Q: What is the target, and where does the binder sit on it?

A: The target is NemR, a helix-turn-helix transcriptional repressor from Actinomycetes. The site is a helical surface with an adjoining loop, offering both charged and nonpolar side chains to a 68-residue minibinder. All structures and binding effects here are computed, and none is measured.

Q: These are the sequences.

Target: MAEETVRERILAAAEELYYRKGYAAVGMDELRAAAGVSLRRLYAEFPAKTDIVAAVLERKHGEWESGLTTAVAEAGADPRDRLLAVYGYLEDWFCTDGFRGCAFINAFGELGGTNPEVAAIVREHKSSFQKYMSGLVTESGAPASLAAQLSILAEGAQSTAAISADPQVAVQARGAAEVLIDAAMG

Starting binder: MSYEDFEKLREKLKDPKFVEELKKAAKDGSRPDRAFANFLLDQPDEDHLDDFVDMARDSESVFRRLLS

Predicted structure:
Amino acid sequence: MAEETVRERILAAAEELYYRKGYAAVGMDELRAAAGVSLRRLYAEFPAKTDIVAAVLERKHGEWESGLTTAVAEAGADPRDRLLAVYGYLEDWFCTDGFRGCAFINAFGELGGTNPEVAAIVREHKSSFQKYMSGLVTESGAPASLAAQLSILAEGAQSTAAISADPQVAVQARGAAEVLIDAAMG
Amino acid sequence: MSYEDFEKLREKLKDPKFVEELKKAAKDGSRPDRAFANFLLDQPDEDHLDDFVDMARDSESVFRRLLS
Repeated sequence: MAEETVRERILAAAEELYYRKGYAAVGMDELRAAAGVSLRRLYAEFPAKTDIVAAVLERKHGEWESGLTTAVAEAGADPRDRLLAVYGYLEDWFCTDGFRGCAFINAFGELGGTNPEVAAIVREHKSSFQKYMSGLVTESGAPASLAAQLSILAEGAQSTAAISADPQVAVQARGAAEVLIDAAMG
Repeated sequence: MSYEDFEKLREKLKDPKFVEELKKAAKDGSRPDRAFANFLLDQPDEDHLDDFVDMARDSESVFRRLLS
């Protein structure tokens, strides 16, 4: 069994700390201590904090892509079930311990105005979700406008659940999605 | 690469012209040069002397330029 790389230790620690505390509150000393590495090694792997932020977000994107596509695949072949599986994924996610909203929305709010690379990463991530939803809607034969509606609903659910500290928002979003899907597929 | 060199660079961080020079090195240098420049921009204290020595050695030409 291979040992975790220094880079992986740094990114795991950074992901946890940045998500819980925000980016401004986490300095390189706190990060190297949490990762169990020297400060020299941390700067050698990532010359600037913004490099770490970008790498964390890219790692989160891969995890999201894998998790979402798996959830939809498990729903089977029925287009309605596949669309609703997106909201099933949200329900499972919002119920996890420590849920504090979308890491990408949070990063954009804190850093998007001053860090063009972070803004671009977040935009690409949200564009990927929108494209994935469009693919599912195309498979269902419903009008293309359903994809935008479901995407907006999913984003709103993330923000609302985080701000309200209420994972049951995902249940409400799923109910709204059912109405939209049934009307469109009608 | 001494306590005196480290203290001199920490004092120079109070000068906006030095900080501007350091920001250029942090963007445009090799990976070790950028690492050293960003380490200094992050305002290390006396507890970081060993880290300073290590990183200054990795970026010796930038270190000497910044001291001059």

Is the binder's N38F+F39L predicted to weaken or strengthen binding?

A: It weakens predicted binding greatly. In the starting design, N38 on the binder's third helix hydrogen-bonds to the backbone of target P47 and rests against target P47 and A48. Binder F39 lies against target L39 and Y43. The variant has no reliable placement on the target. Phenylalanine's side chain cannot make that hydrogen bond, and leucine lacks the aromatic ring, but either swap could be responsible.

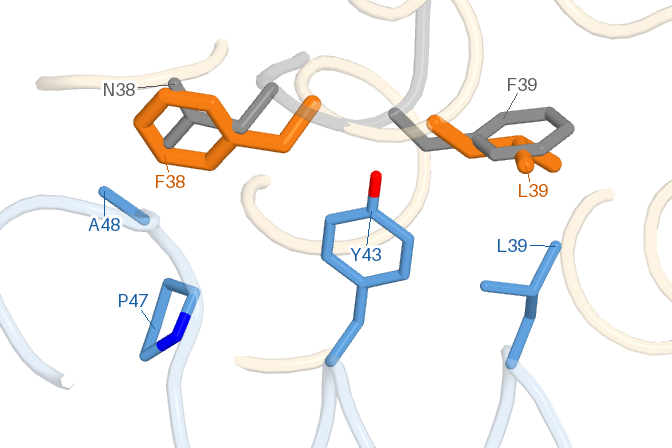
N38F+F39L near target L39, Y43, P47 and A48, with old side chains gray, new ones orange and target residues blue. The close-ups each come from a single predicted structure, whose polar contacts are dashed; the text goes by what most predictions agree on, which may be fewer bonds.

Q: Might the N38R+F39D variant be expected to bind more poorly than the starting design?

A: Yes, far poorer binding is expected, and its position on the target is uncertain. A long, charged arginine replaces the compact amide beside target P47, while a carboxylate replaces the ring beside target L39 and Y43. Burying charge is costly, which may matter here, though the two effects cannot be separated.

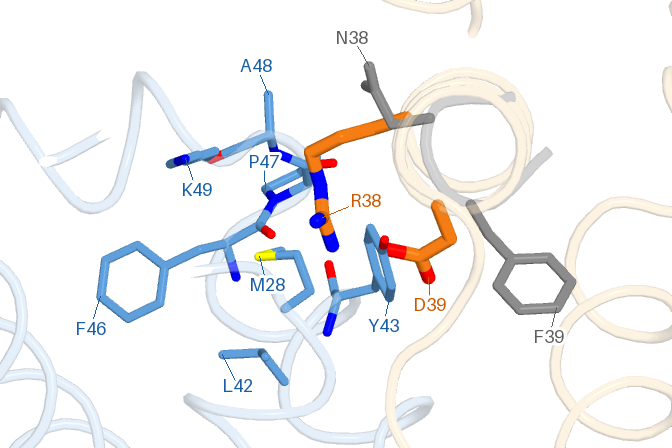
N38R+F39D laid onto the earlier design's pose, near target M28, Y43, P47 and A48.

Q: Is the M1P variant a weaker or stronger partner for the target?

A: Stronger, according to the prediction. Neither methionine nor proline at the binder's first position makes lasting contact with the target, so the contacts don't explain the gain. M1P is kept, and this variant becomes the best design so far.

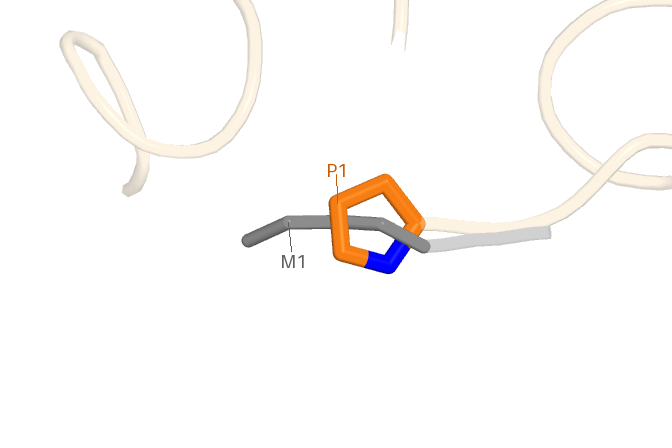
M1P, with no target residue close enough to be drawn.

Q: Is the F39K variant better, worse or the same for binding, compared with the best design so far?

A: Much worse, as modelled. Binder F39 lies against target Y43, and with lysine there the complex has no dependable arrangement. This swap stands alone, so it shows that the position matters. A flexible, charged chain is probably a poor substitute for a flat, nonpolar ring against the tyrosine.

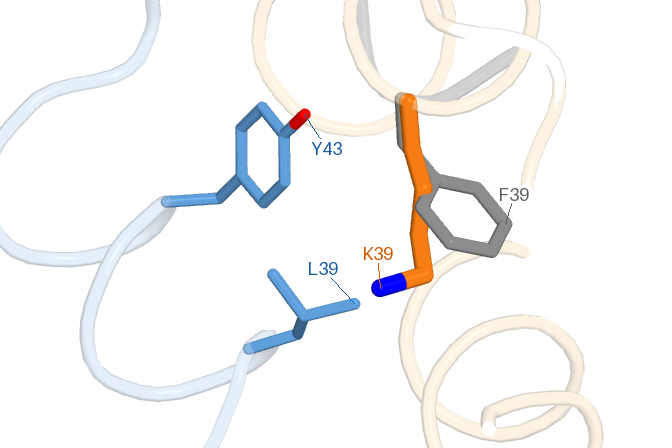
F39K laid onto the earlier design's pose, beside target L39 and Y43.

Q: Does L49V+M55I reduce binding?

A: No, it increases predicted binding. Both swaps are in the binder's fourth helix. Position 49 has no sustained target contact before or after. Binder M55 lies against target R40 and Y43, whereas I55 keeps only the R40 contact. Isoleucine is less flexible and might settle against the arginine's hydrocarbon stem at less cost, but the contacts offer no clear reason, and neither swap can take the credit alone. Both are carried forward.

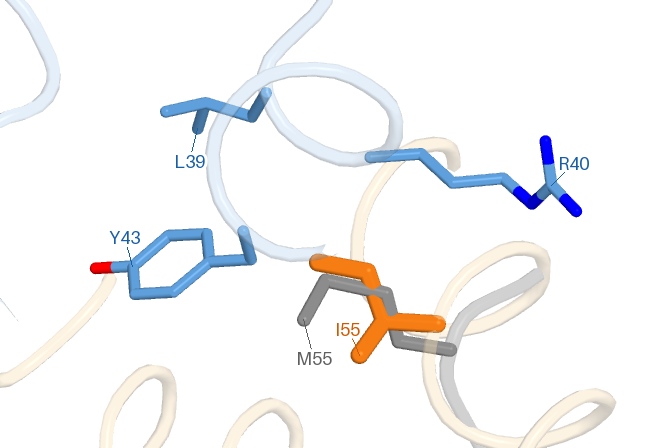
M55I beside target L39, R40 and Y43.

Q: True or false: N38L would cost the binder some of its binding.

A: True, a great deal of predicted binding is lost, and the binder no longer has a well-defined placement. Leucine is close to asparagine in size but has no side-chain amide to donate a hydrogen bond to the backbone of target P47. That suggests the position needs a well-aimed polar group, and that simply filling the space by target P47 and A48 is not enough.

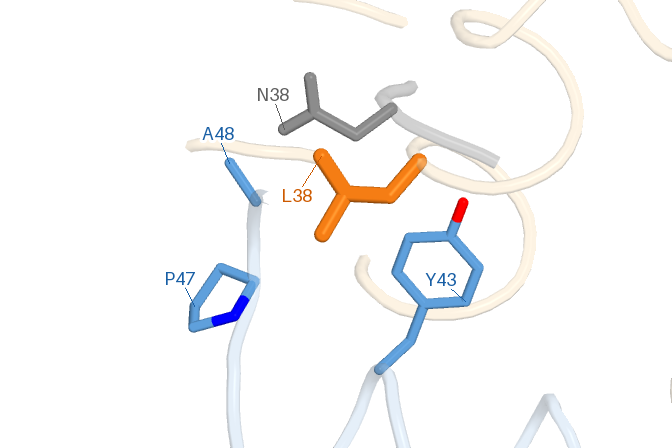
N38L beside target Y43, P47 and A48.

Q: Is R34A+D58S expected to weaken or strengthen binding?

A: It is expected to weaken it sharply. Binder R34, in the third helix, leans on target P47, while binder D58, in the fourth, forms a salt bridge with target R40. The short alanine and serine only graze those partners, and binder A35 also loses its contact with target P47. The interface appears to loosen in both places, so the loss cannot be pinned on one swap.

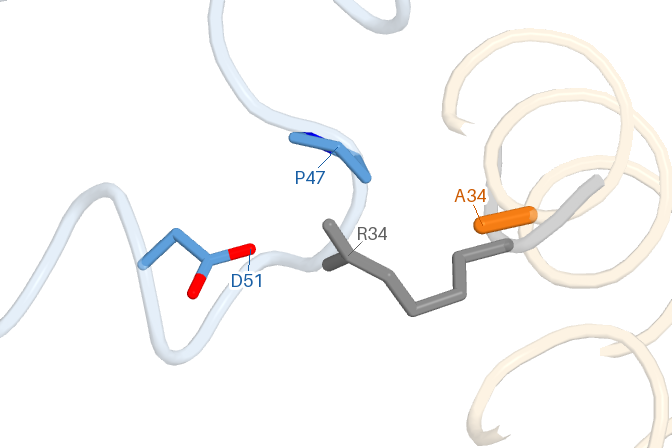
R34A near target P47 and D51.

Q: Might the F39H variant be expected to bind more poorly?

A: Yes, much poorer binding is expected, with no trustworthy pose for the complex. Histidine keeps a flat ring where phenylalanine meets target Y43, but that ring is smaller and more polar. Together with the lysine result, this suggests that the spot needs a broad hydrophobic face.

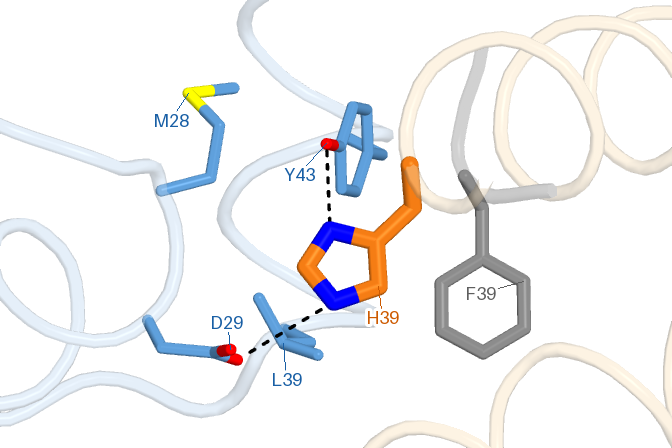
F39H near target M28, D29, L39 and Y43.

Q: Is the R34Q+D58S variant a weaker or stronger partner?

A: Far weaker, the prediction indicates. Glutamine is longer than alanine, yet it too only brushes target P47. Binder S58 again gives up the salt bridge to target R40, and binder A35 again slips off target P47. Since both of these pairs contain D58S, the missing salt bridge could explain both losses, but each also removes the binder's arginine.

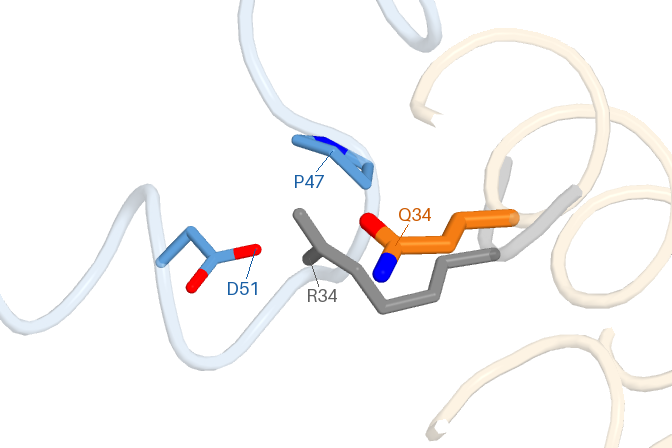
R34Q near target P47 and D51.

Q: Is the R31Y variant better, worse or the same for binding?

A: Much worse, by the computed result. R31, in the binder's third helix, hydrogen-bonds to the backbone of target A44 and E45 and lies along target P47. Tyrosine keeps the bond to A44 and rests against A44 and P47, but loses the bond to E45. These target residues end a helix, where exposed carbonyls tend to welcome a positive group with several hydrogen-bond donors. A lone hydroxyl probably cannot do the same job.

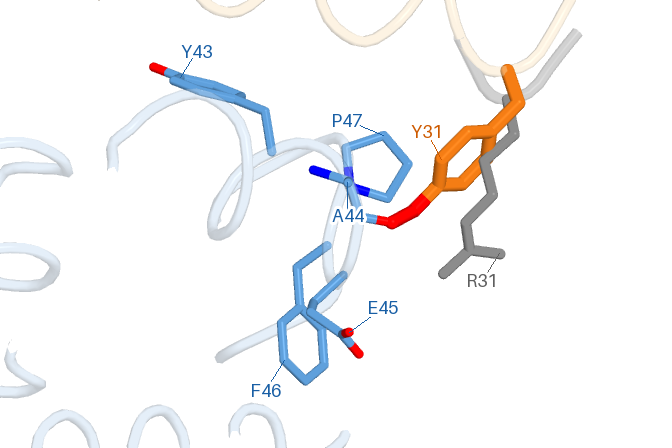
R31Y beside target Y43, A44, E45, F46 and P47.

Q: Does H48V reduce binding?

A: Yes, it reduces predicted binding, though less severely than R31Y. H48, in the loop between the binder's third and fourth helices, hydrogen-bonds to target D29. Valine gives up that bond and touches target L39 instead. The nonpolar contact apparently does not make up for leaving the aspartate without this partner.

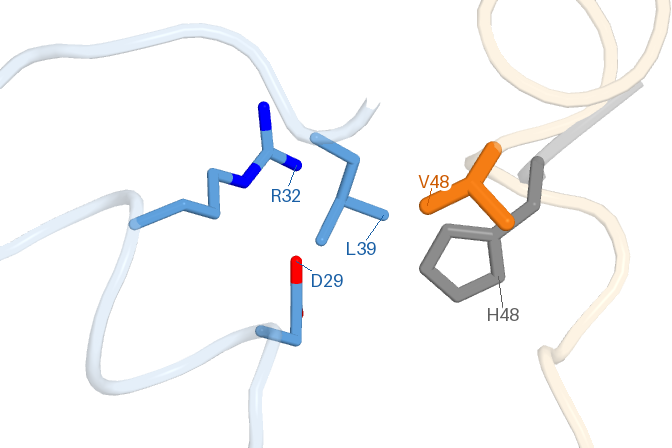
H48V near target D29, R32 and L39.

Q: True or false: Y3E+D47K would cost the binder some of its binding.

A: False; it gains predicted binding. Position 3, in the binder's first helix, has no regular target contact with either residue. Binder D47 has none either, but lysine at that loop position forms a salt bridge with target D29. Binder I55 also picks up contact with target Y43. Turning a negative charge positive near an aspartate is a plausible cause, although Y3E may contribute. Both swaps join the best design so far.

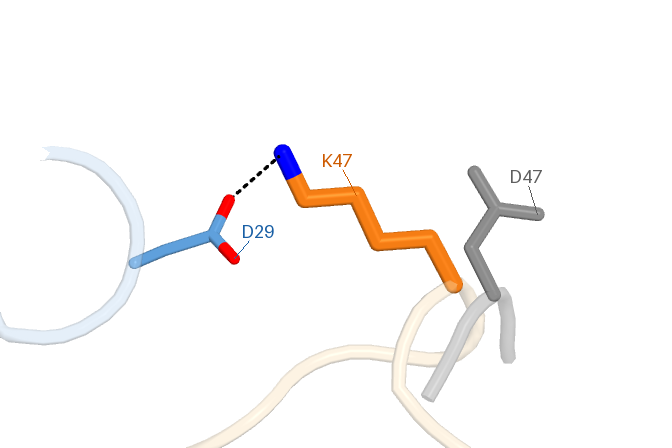
D47K beside target D29.

Q: Is R31H+K47E predicted to weaken or strengthen binding?

A: It weakens predicted binding substantially. The shorter histidine loses the binder arginine's hydrogen bonds to target A44 and E45, along with its contact with target P47. Glutamate at binder position 47 breaks the salt bridge and shares the charge of target D29. Binder A35 also leaves target Y43. A new salt bridge between binder R34 and target D51 evidently does not compensate, and either swap could account for much of the drop.

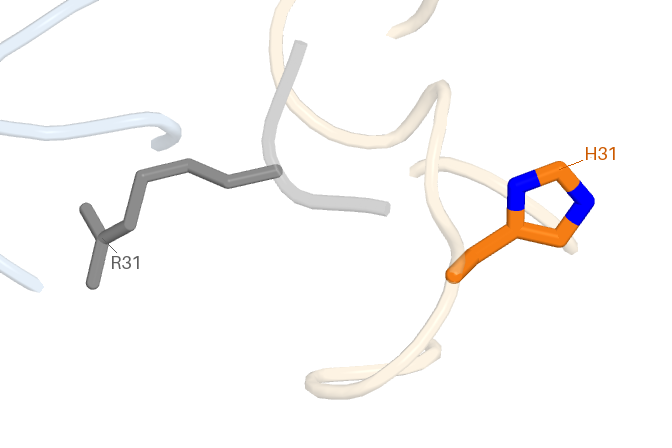
R31H with the old binder laid onto the new pose, and no target residue close enough to be drawn.

Q: Might the binder's D51W variant be expected to bind more poorly?

A: Yes, far poorer binding is expected. D51, in the binder's fourth helix, sits against target L39. A hydrophobic residue might seem a natural match for leucine, yet with tryptophan the binder cannot be placed with confidence. The large ring system may not fit, or the aspartate's charge may matter in a way the contacts don't show.

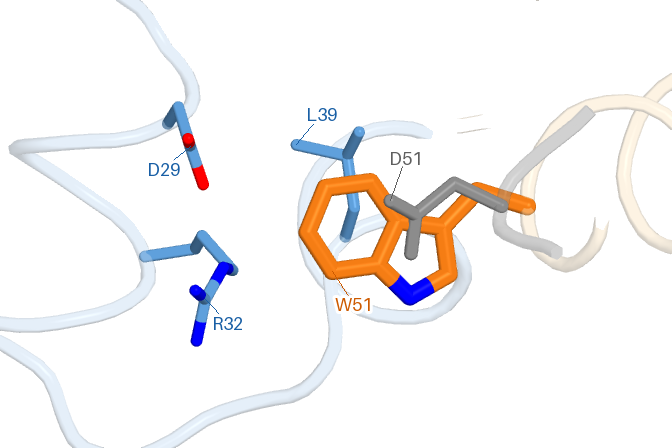
Binder D51W near target D29, R32 and L39.

Q: Is the R31Y+I55M variant a weaker or stronger partner?

A: Much weaker, it is predicted. This time binder Y31 merely rests against target A44, with the backbone hydrogen bonds and the target P47 contact gone. Binder M55 meets target R40 and Y43, just as isoleucine does. Since R31Y alone causes a large predicted loss in an earlier design, it is the likelier cause.

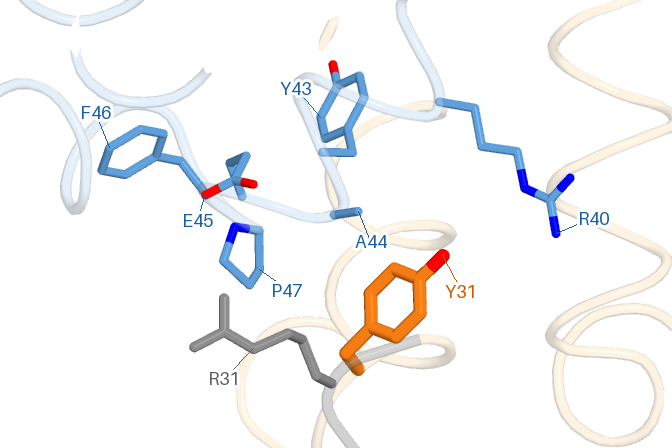
R31Y near target R40, Y43, A44, E45 and P47.

Q: Is the D58E variant better, worse or the same for binding?

A: About the same, as computed. Glutamate, like aspartate, lies against target R40 and forms a salt bridge with it. The flexible arginine can presumably accommodate the extra length, so charge seems to matter more here than exact reach. With no clear gain, the binder keeps D58.

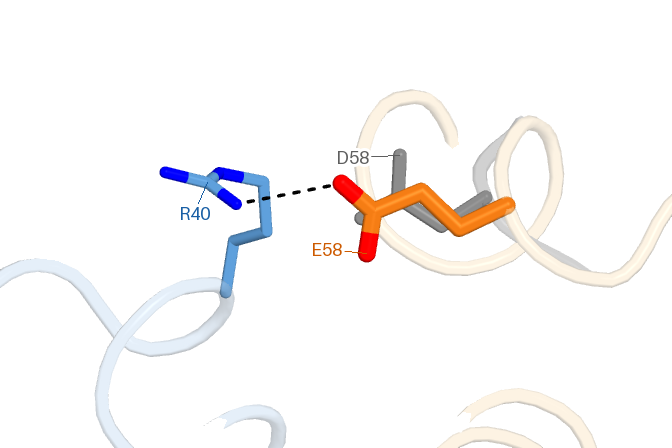
D58E beside target R40.

Q: Does F39D+D42T reduce binding?

A: Yes, it reduces predicted binding heavily, and the pose becomes uncertain. Both residues face target Y43 from the binder's third helix, where F39 supplies nonpolar contact and D42 a hydrogen bond. Aspartate removes the ring, and threonine may be a poorer partner for the tyrosine. The other swaps of F39 suggest that losing the ring could be enough, so the effect of D42T itself is unknown.

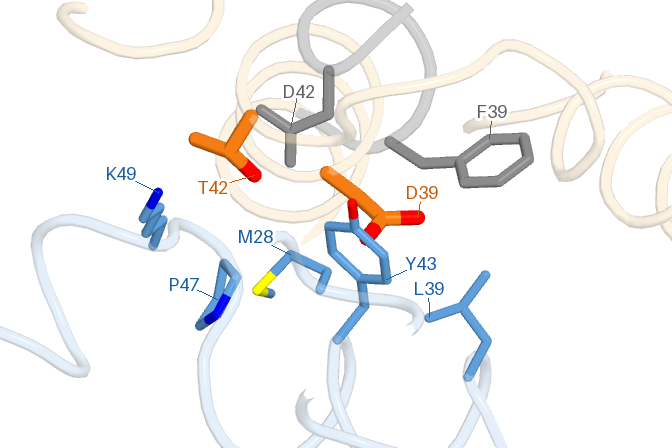
F39D+D42T laid onto the earlier design's pose, near target M28, L39, Y43, P47 and K49.

Q: Which design is best overall?

A: The one carrying M1P+Y3E+D47K+L49V+M55I. It is predicted to bind far better than the starting design, and its interface is modelled with confidence.

Final binder: PSEEDFEKLREKLKDPKFVEELKKAAKDGSRPDRAFANFLLDQPDEKHVDDFVDIARDSESVFRRLLS

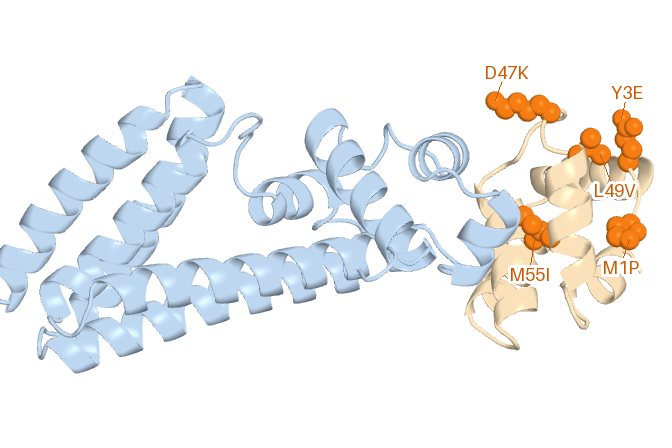
The final complex, with the target pale blue, the binder pale orange and side chains that differ from the start as orange spheres.

Q: What does this target want from a binder?

A: The predictions favor leaving the binder's third helix intact. That means arginine at 31 for the backbone of target A44 and E45, asparagine at 38 for the backbone of target P47, and phenylalanine at 39 against target Y43. Binder R34, A35 and D42 complete that face, though their individual importance is untested.

Elsewhere they favor complementary charges, with binder K47 opposite target D29 and either acidic residue at binder position 58 opposite target R40. Binder D51 meets target L39, while D54 and the nonpolar I55 lie against target R40. Histidine is preferred to valine at binder position 48, although its bond to target D29 is not a steady feature of the final design.

On the binder, the predictions argue against charged or polar replacements for F39, hydrophobic ones for N38, ring side chains in place of R31, tryptophan at 51, and shortening R34 and D58 together.